# Mutational study of a minibinder against a plasmid stabilization protein

The surface covered by the binder ran from the N-terminal strand of the target, a plasmid stabilization system protein from Pseudomonadota, across adjoining helices where hydrophobic side chains lay among glutamates.

Target sequence: MGIVWTEEAIGDLEEILAYYYAEAGPATAQAVEERIVAEIMALTTFPERIRTSDRVPGARELVVRRLPYVVFVKGVPDGVVVLNVVHTARKFPE

Starting sequence of the 84-residue binder: NEEQIKELEEFLEELKAEKKIYEKLLKEVEEEFEEVEEEEEPDEEEEEELAELNVEINILEYMVMRNEILIRIIKRLIAELKAQ

The two are predicted to dock like this:
Amino acid sequence: MGIVWTEEAIGDLEEILAYYYAEAGPATAQAVEERIVAEIMALTTFPERIRTSDRVPGARELVVRRLPYVVFVKGVPDGVVVLNVVHTARKFPE
Amino acid sequence: NEEQIKELEEFLEELKAEKKIYEKLLKEVEEEFEEVEEEEEPDEEEEEELAELNVEINILEYMVMRNEILIRIIKRLIAELKAQ
Repeated sequence: MGIVWTEEAIGDLEEILAYYYAEAGPATAQAVEERIVAEIMALTTFPERIRTSDRVPGARELVVRRLPYVVFVKGVPDGVVVLNVVHTARKFPE
Repeated sequence: NEEQIKELEEFLEELKAEKKIYEKLLKEVEEEFEEVEEEEEPDEEEEEELAELNVEINILEYMVMRNEILIRIIKRLIAELKAQ
């Protein structure tokens, strides 16, 4: 089972980490990264976790615990595609 | 702050070195995956090996991507601090 990051998801992650490195420092930024990644990696083990999204057919929303982020993912036969990582209070405009 | 800049520069060099290591390991694991995959009609053990190798590939691909992201971020922070 593979995990593929779209260019949009990579950009989302970079924007999030850049914010924390600048505002909160390396230790906090690394902790944020680790939590986001741990939630995504858990999908390869327990893919039936949290499901929803009426905005994107076939997509799931994974709420990152204790952080204000939601990861949009899509299941494919060979794995998971990470579509976006967005702030829960603000949606990424299309 | 010169001490903060020095710490970031050290971190940047670590990220670059790690990326090179991950890229080398990724190539090696990809070669191993291809060797096992070339066998016709793999048995249960070979199918499990392919799955384990695929997990390793995903992790290494993420680590390369992650270090590329962090390198860009840290370079920007260093430049901003030097401009103050």

All structures and changes in affinity described here were computed, and none was measured experimentally. The binder met the target mainly through its second helix, where the mutations lay unless otherwise stated. Throughout, mutated residues belong to the binder and their contact partners to the target.

## 1. Positions 66 and 73

The first design changed Arg66 to Tyr and Ile73 to Met. Arg66 had formed a salt bridge with target Glu33, and Ile73 had rested against Glu14, Leu17, Ala18 and Tyr21. Predicted affinity fell sharply from that of the starting design, and no reliable binding pose emerged. Loss of the charge pair may have contributed.

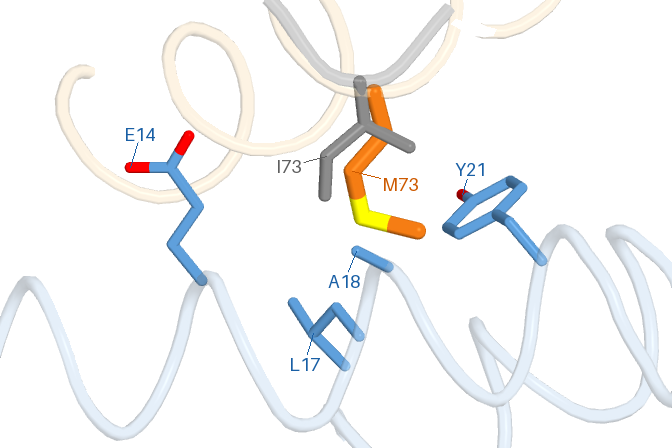
Ile73 to Met, overlaid on the earlier pose, with the old side chain gray, the new one orange, and target Glu14, Leu17, Ala18 and Tyr21 blue. Here and below, any dashes link polar atoms that lie close in one sampled model; only those that persist from model to model count as bonds in the text.

## 2. Positions 58 and 65

Asn58 to Trp replaced a hydrogen-bond partner of the target's Met1 backbone, and Met65 to Gln replaced a contact of Trp5 and Ile10. A large drop in predicted affinity followed. The binder could not be placed with confidence, perhaps because a bulky ring had displaced a small amide while a polar group faced hydrophobic surface.

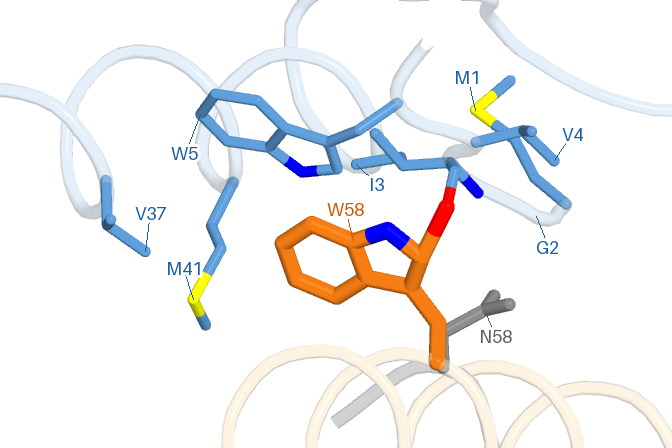
Asn58 to Trp near target Met1, Gly2, Ile3 and Met41.

## 3. Positions 54, 66 and 74

This design combined Asn54 to Tyr, Arg66 to Tyr and Ile74 to Phe. The original residues had, respectively, grazed Met1, paired with Glu33 and touched Tyr21. Predicted affinity fell steeply. With the pose uncertain, the effects of the three new rings could not be separated.

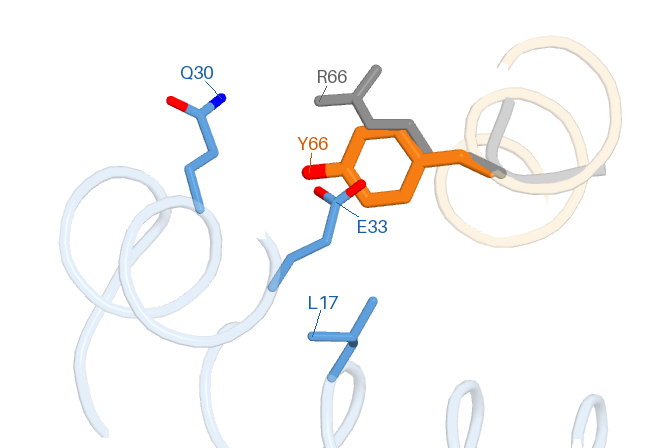
Arg66 to Tyr, overlaid on the earlier pose, near target Leu17, Gln30 and Glu33.

## 4. Positions 58, 70 and 72

Asn58 to Ala, Leu70 to Phe and Arg72 to Phe altered the partners of the Met1 backbone, Tyr21 and Glu14, respectively. The design lost much predicted affinity and had no dependable pose. Alanine cannot make asparagine's side-chain hydrogen bond, nor phenylalanine arginine's salt bridge, and either loss may have mattered.

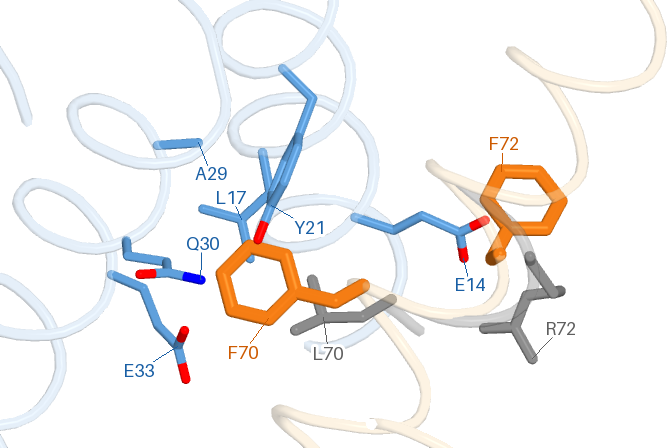
Leu70 to Phe and Arg72 to Phe, overlaid on the earlier pose, near target Glu14, Leu17 and Tyr21.

## 5. Positions 62, 65 and 66

Tyr62 to Ile was joined by Met65 to Lys and Arg66 to Asn. Tyr62 had lain against Trp5 and Val37 and hydrogen-bonded to Glu33, also Arg66's partner, while Met65 had covered Trp5 and Ile10. Predicted affinity dropped heavily. The pose was unresolved, plausibly because hydrophobic packing and both polar links to Glu33 were disturbed together.

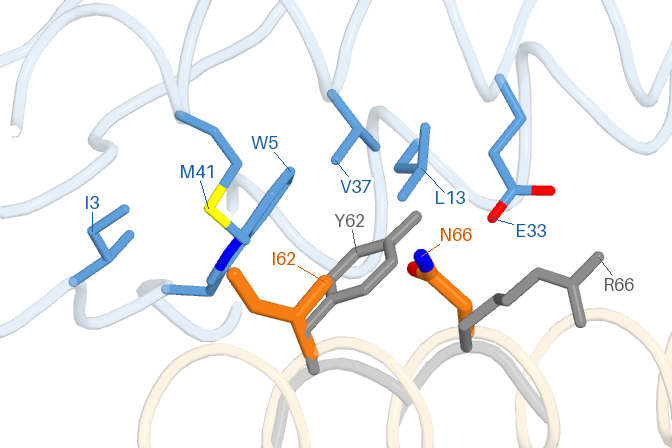
Tyr62 to Ile and Arg66 to Asn, overlaid on the earlier pose, near target Trp5, Glu33 and Val37.

## 6. Positions 11, 73 and 77

Phe11 to Trp in the first helix, Ile73 to Val and Leu77 to Gln all changed residues touching target Tyr21. Predicted affinity fell far below the running best. Packing around that ring may have suffered, although no trustworthy pose was available to show it.

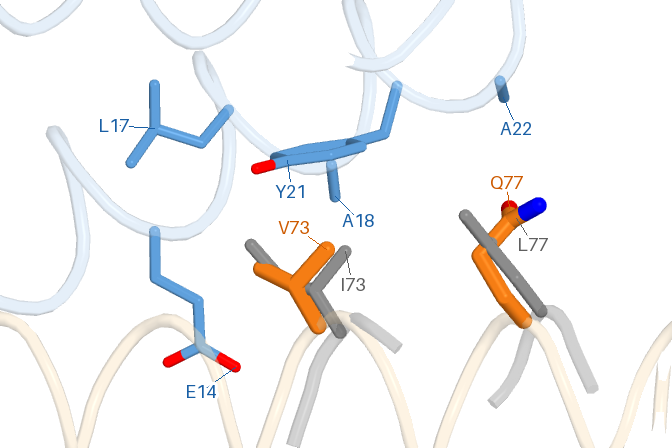
Ile73 to Val and Leu77 to Gln near target Ala18, Tyr21 and Ala22.

## 7. Positions 62, 65 and 70

Tyr62 to Arg and Met65 to Leu changed two neighbours of Trp5, and Leu70 to Trp changed one of Tyr21. The result was a steep fall in predicted affinity. The arrangement of the chains was uncertain, but a charge replacing the aromatic ring was one possible cause.

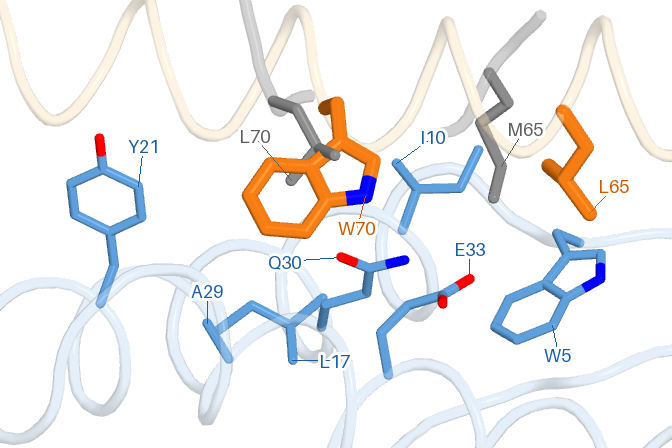
Leu70 to Trp and Met65 to Leu near target Trp5, Ile10 and Tyr21.

## 8. Positions 54 and 55

Asn54 to Ser and Val55 to Gln changed one residue that only brushed Met1 and another without a steady partner. Predicted affinity rose, and this design became the running best. Ser54 hydrogen-bonded to the Met1 backbone and Gln55 to Thr44, suggesting that these polar side chains secured this end of the helix. Elsewhere, binder Tyr62 reached target Met41, binder Ile69 reached Leu13, and binder Arg76 formed a salt bridge with Glu14, while binder Leu77 lost Ala22.

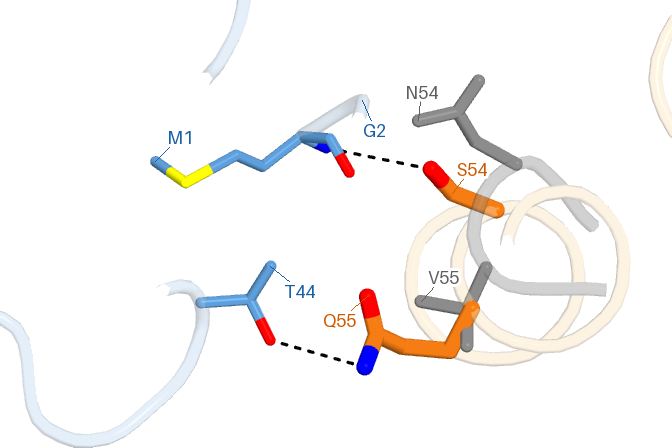
Asn54 to Ser and Val55 to Gln near target Met1, Gly2 and Thr44.

## 9. Positions 12, 47 and 77

Leu12 to Ile in the first helix, Glu47 to Lys and Leu77 to Met involved residues with no persistent target contact in the running best. Predicted affinity increased, and all three were carried forward. None of the new residues engaged the target steadily. Binder Arg76 gained a salt bridge with target Glu15, but contacts at the mutated sites did not explain the gain.

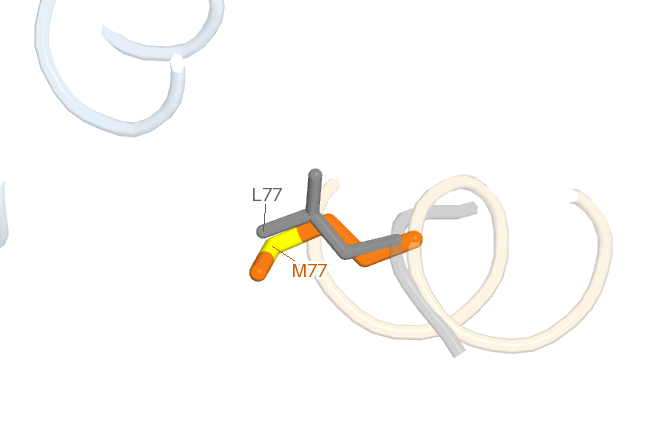
Leu77 to Met, with no target residue close enough to be drawn.

## 10. Positions 62 and 66

Tyr62 to Phe and Arg66 to Val altered the hydrogen-bond and salt-bridge partners of Glu33. Predicted affinity fell greatly. Phe62 retained only Trp5 and Val37, losing Leu13, Glu33 and Met41, and Val66 merely touched Glu33. Leaving that carboxylate without either polar partner was probably costly.

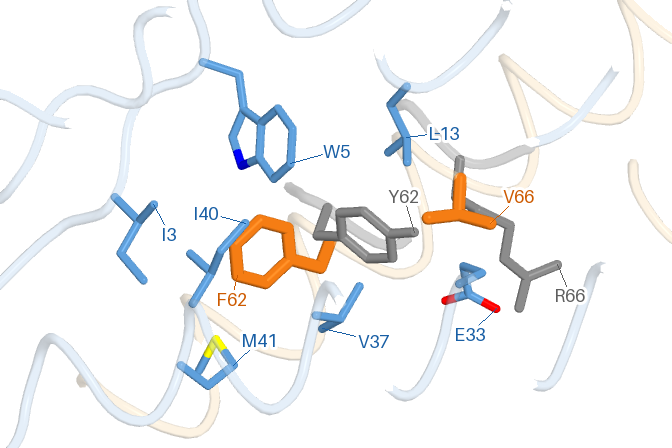
Tyr62 to Phe and Arg66 to Val near target Trp5, Glu33 and Val37.

## 11. Positions 54, 62 and 76

Ser54 to Thr, Tyr62 to Glu and Arg76 to Tyr affected the bond to Met1, the contacts around Trp5 and Glu33, and the salt bridges to Glu14 and Glu15. Predicted affinity declined sharply, and no convincing pose remained. Adding negative charge while removing positive charge probably suited this acidic surface poorly.

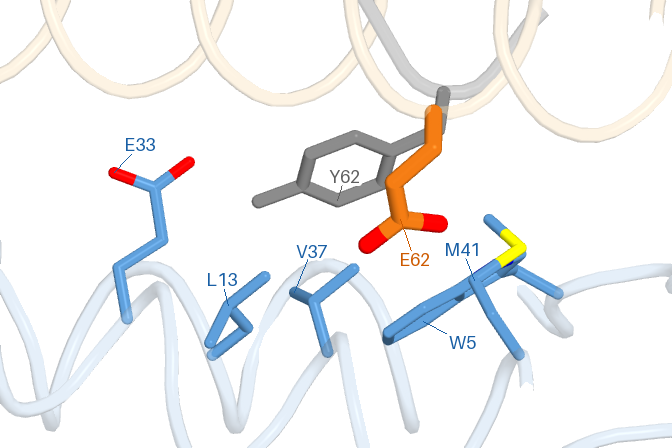
Tyr62 to Glu, overlaid on the earlier pose, near target Trp5, Glu33 and Val37.

## 12. Positions 55 and 69

Gln55 to Asn shortened the partner of Thr44, and Ile69 to Tyr enlarged a residue lying against Ile10, Leu13 and Glu14. Much predicted affinity was lost. Asn55 only grazed Thr44, apparently too short to keep the hydrogen bond. Tyr69 exchanged Ile10 for Leu17 and hydrogen-bonded to Glu33, while binder Tyr62 stopped packing against that glutamate, suggesting competition between the rings.

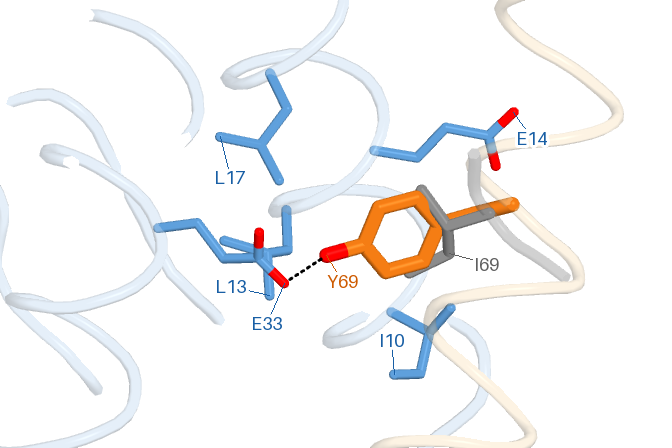
Ile69 to Tyr near target Ile10, Leu13, Leu17 and Glu33.

## 13. Positions 65, 69 and 70

Met65 to Trp, Ile69 to Arg and Leu70 to Val replaced residues that together covered Trp5, Ile10, Leu13, Glu14 and Tyr21. Predicted affinity plunged. No pose could be assigned reliably, but added bulk and charge over a largely hydrophobic patch were plausible causes.

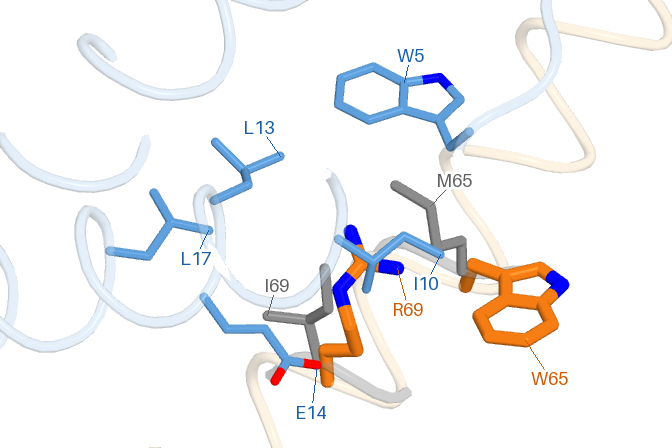
Ile69 to Arg and Met65 to Trp near target Trp5, Ile10 and Leu13.

## 14. Positions 55, 61 and 62

Gln55 to Gly, Glu61 to Arg and Tyr62 to Glu changed the partner of Thr44, a marginal neighbour of Ile3, and the ring bonded to Glu33. The fall in predicted affinity was large, and the pose was ill defined. Glycine has no side chain to reach Thr44, and Glu62 may have repelled Glu33.

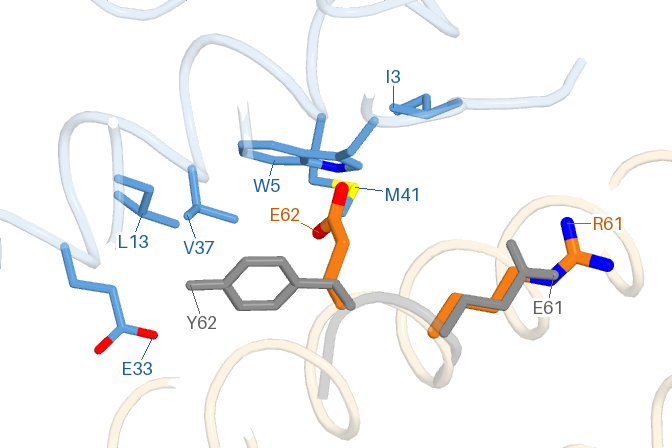
Tyr62 to Glu and Glu61 to Arg, overlaid on the earlier pose, near target Ile3, Trp5 and Glu33.

## 15. Positions 61, 65 and 73

Next came Glu61 to Val, Met65 to Val and Ile73 to Met. Glu61 had skimmed Ile3, Met65 had covered Trp5 and Ile10, and Ile73 had met Glu14, Leu17 and Ala18. Predicted affinity dropped steeply. Val61 scarcely reached Ile3 and Trp5, Val65 lost Ile10, and Met73 traded Glu14 for Tyr21. Binder Arg72 gained a salt bridge to Glu7, but binder Gln55 lost its bond to Thr44, Asn58 its contact with Gly2, and Tyr62 its contact with Trp5, suggesting that the helix had shifted.

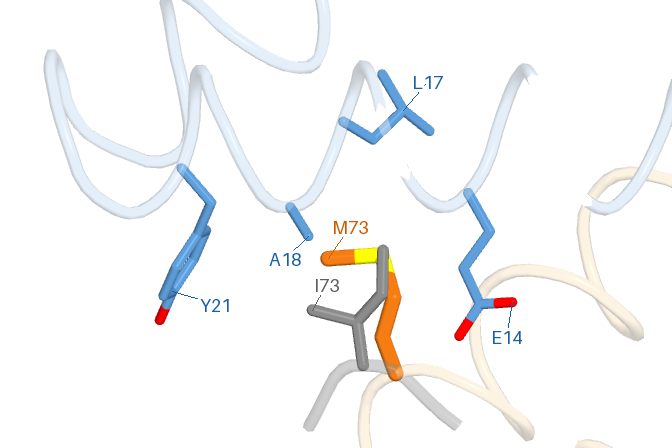
Ile73 to Met near target Glu14, Leu17, Ala18 and Tyr21.

## 16. Positions 66, 70 and 73

Arg66 to Ile, Leu70 to Gln and Ile73 to Met replaced the partners of Glu33, Tyr21 and the patch around Leu17. Predicted affinity was far lower, with no credible pose. Every design containing Met73 had fared poorly, but none isolated it, and the lost salt bridge could equally have been responsible here.

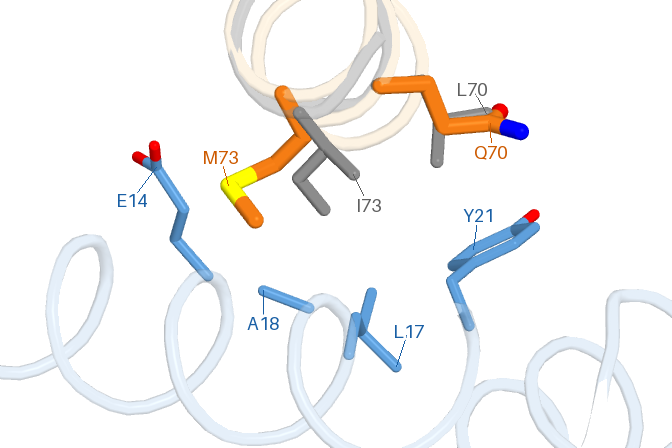
Ile73 to Met and Leu70 to Gln, overlaid on the earlier pose, near target Leu17, Ala18 and Tyr21.

## 17. Positions 62 and 73

Tyr62 to Met replaced the ring spanning Trp5, Leu13, Glu33, Val37 and Met41, and Ile73 to Val trimmed a neighbour of Glu14, Leu17 and Ala18. Predicted affinity fell by a wide margin. Met62 lost Leu13 and Glu33, while Val73 exchanged Glu14 for Tyr21, which binder Met77 also reached. Binder Ser54 and Gln55 lost their hydrogen bonds and Asn58 left target Gly2, as though that end of the helix had loosened.

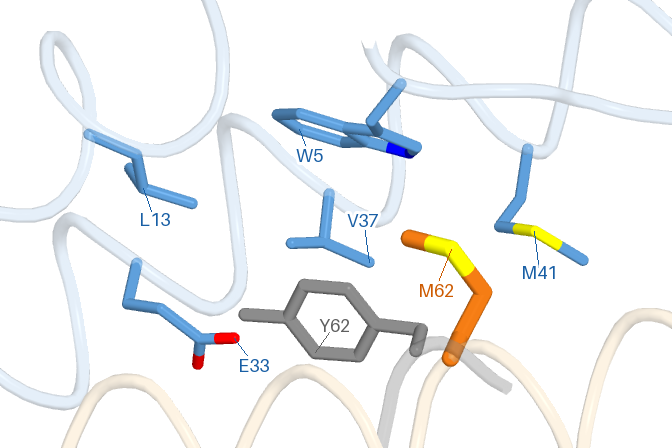
Tyr62 to Met near target Trp5, Leu13, Glu33, Val37 and Met41.

## 18. Positions 54, 61 and 65

Ser54 to Leu, Glu61 to Phe and Met65 to Phe altered the bond to Met1, the slight contact with Ile3, and the packing over Trp5 and Ile10. Predicted affinity decreased greatly. Crowding by the larger side chains was possible, though the pose was too uncertain to tell.

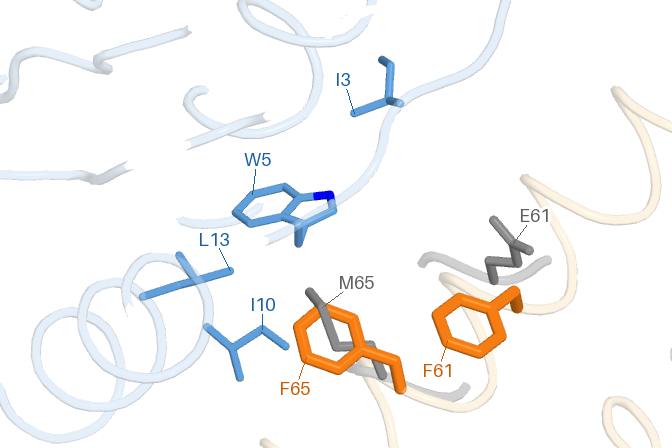
Met65 to Phe and Glu61 to Phe near target Ile3, Trp5 and Ile10.

## 19. Positions 17, 65 and 69

Ala17 to Val, at a first-helix site without steady target contact, accompanied Met65 to Ile and Ile69 to Met. Met65 had touched Trp5 and Ile10, and Ile69 had touched Ile10, Leu13 and Glu14. Predicted affinity rose, and the mutations were kept. The partners at all three sites were unchanged, so the contacts offered no explanation, although a closer hydrophobic fit was conceivable.

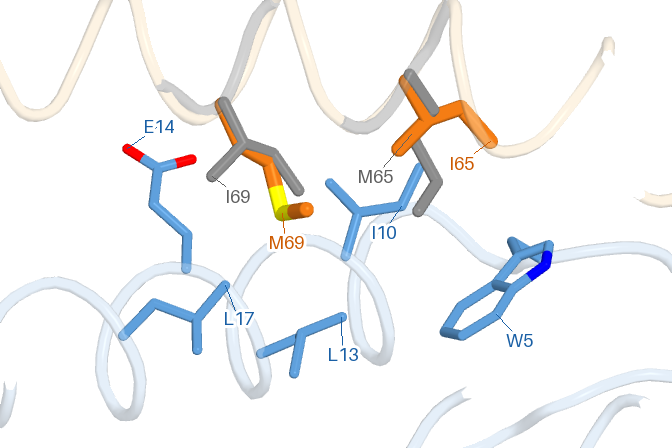
Ile69 to Met and Met65 to Ile near target Trp5, Ile10, Leu13 and Glu14.

## The final design and the preferences of the target

Design 19 was the best overall, with a confidently modelled interface and a predicted affinity far above that of the start. It carried Leu12 to Ile, Ala17 to Val, Glu47 to Lys, Asn54 to Ser, Val55 to Gln, Met65 to Ile, Ile69 to Met and Leu77 to Met.

Final sequence: NEEQIKELEEFIEELKVEKKIYEKLLKEVEEEFEEVEEEEEPDEEEKEELAELSQEINILEYMVIRNEMLIRIIKRMIAELKAQ

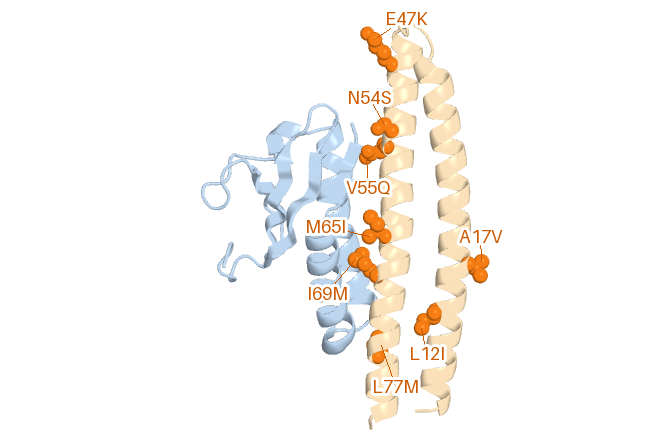
The final complex, with the target pale blue, the binder pale orange, and side chains that differ from the start as orange spheres.

The predictions favored a helix with neutral hydrogen-bonding side chains at one end. Binder Ser54 bonded to the backbone of target Met1, Asn58 to that of Met1 and Ile3, and Gln55 to Thr44 and the Met41 backbone. In the middle they favored Tyr62, whose ring covered hydrophobic surface while its hydroxyl reached Glu33. Medium-sized, nonaromatic hydrophobic residues followed, with binder Ile65 and Met69 over target Trp5, Ile10 and Leu13, and binder Leu70 and Ile73 against Tyr21. Binder Arg66, Arg72 and Arg76 paired with target Glu33, Glu14 and Glu15, respectively.

The predictions disfavored designs that replaced Asn58, Tyr62, Leu70, Ile73 or these arginines, shortened Gln55, or put aromatic or charged residues at 65 or 69. Because mutations always came in groups, these preferences were inferences from combinations, and no single substitution was shown to be decisive.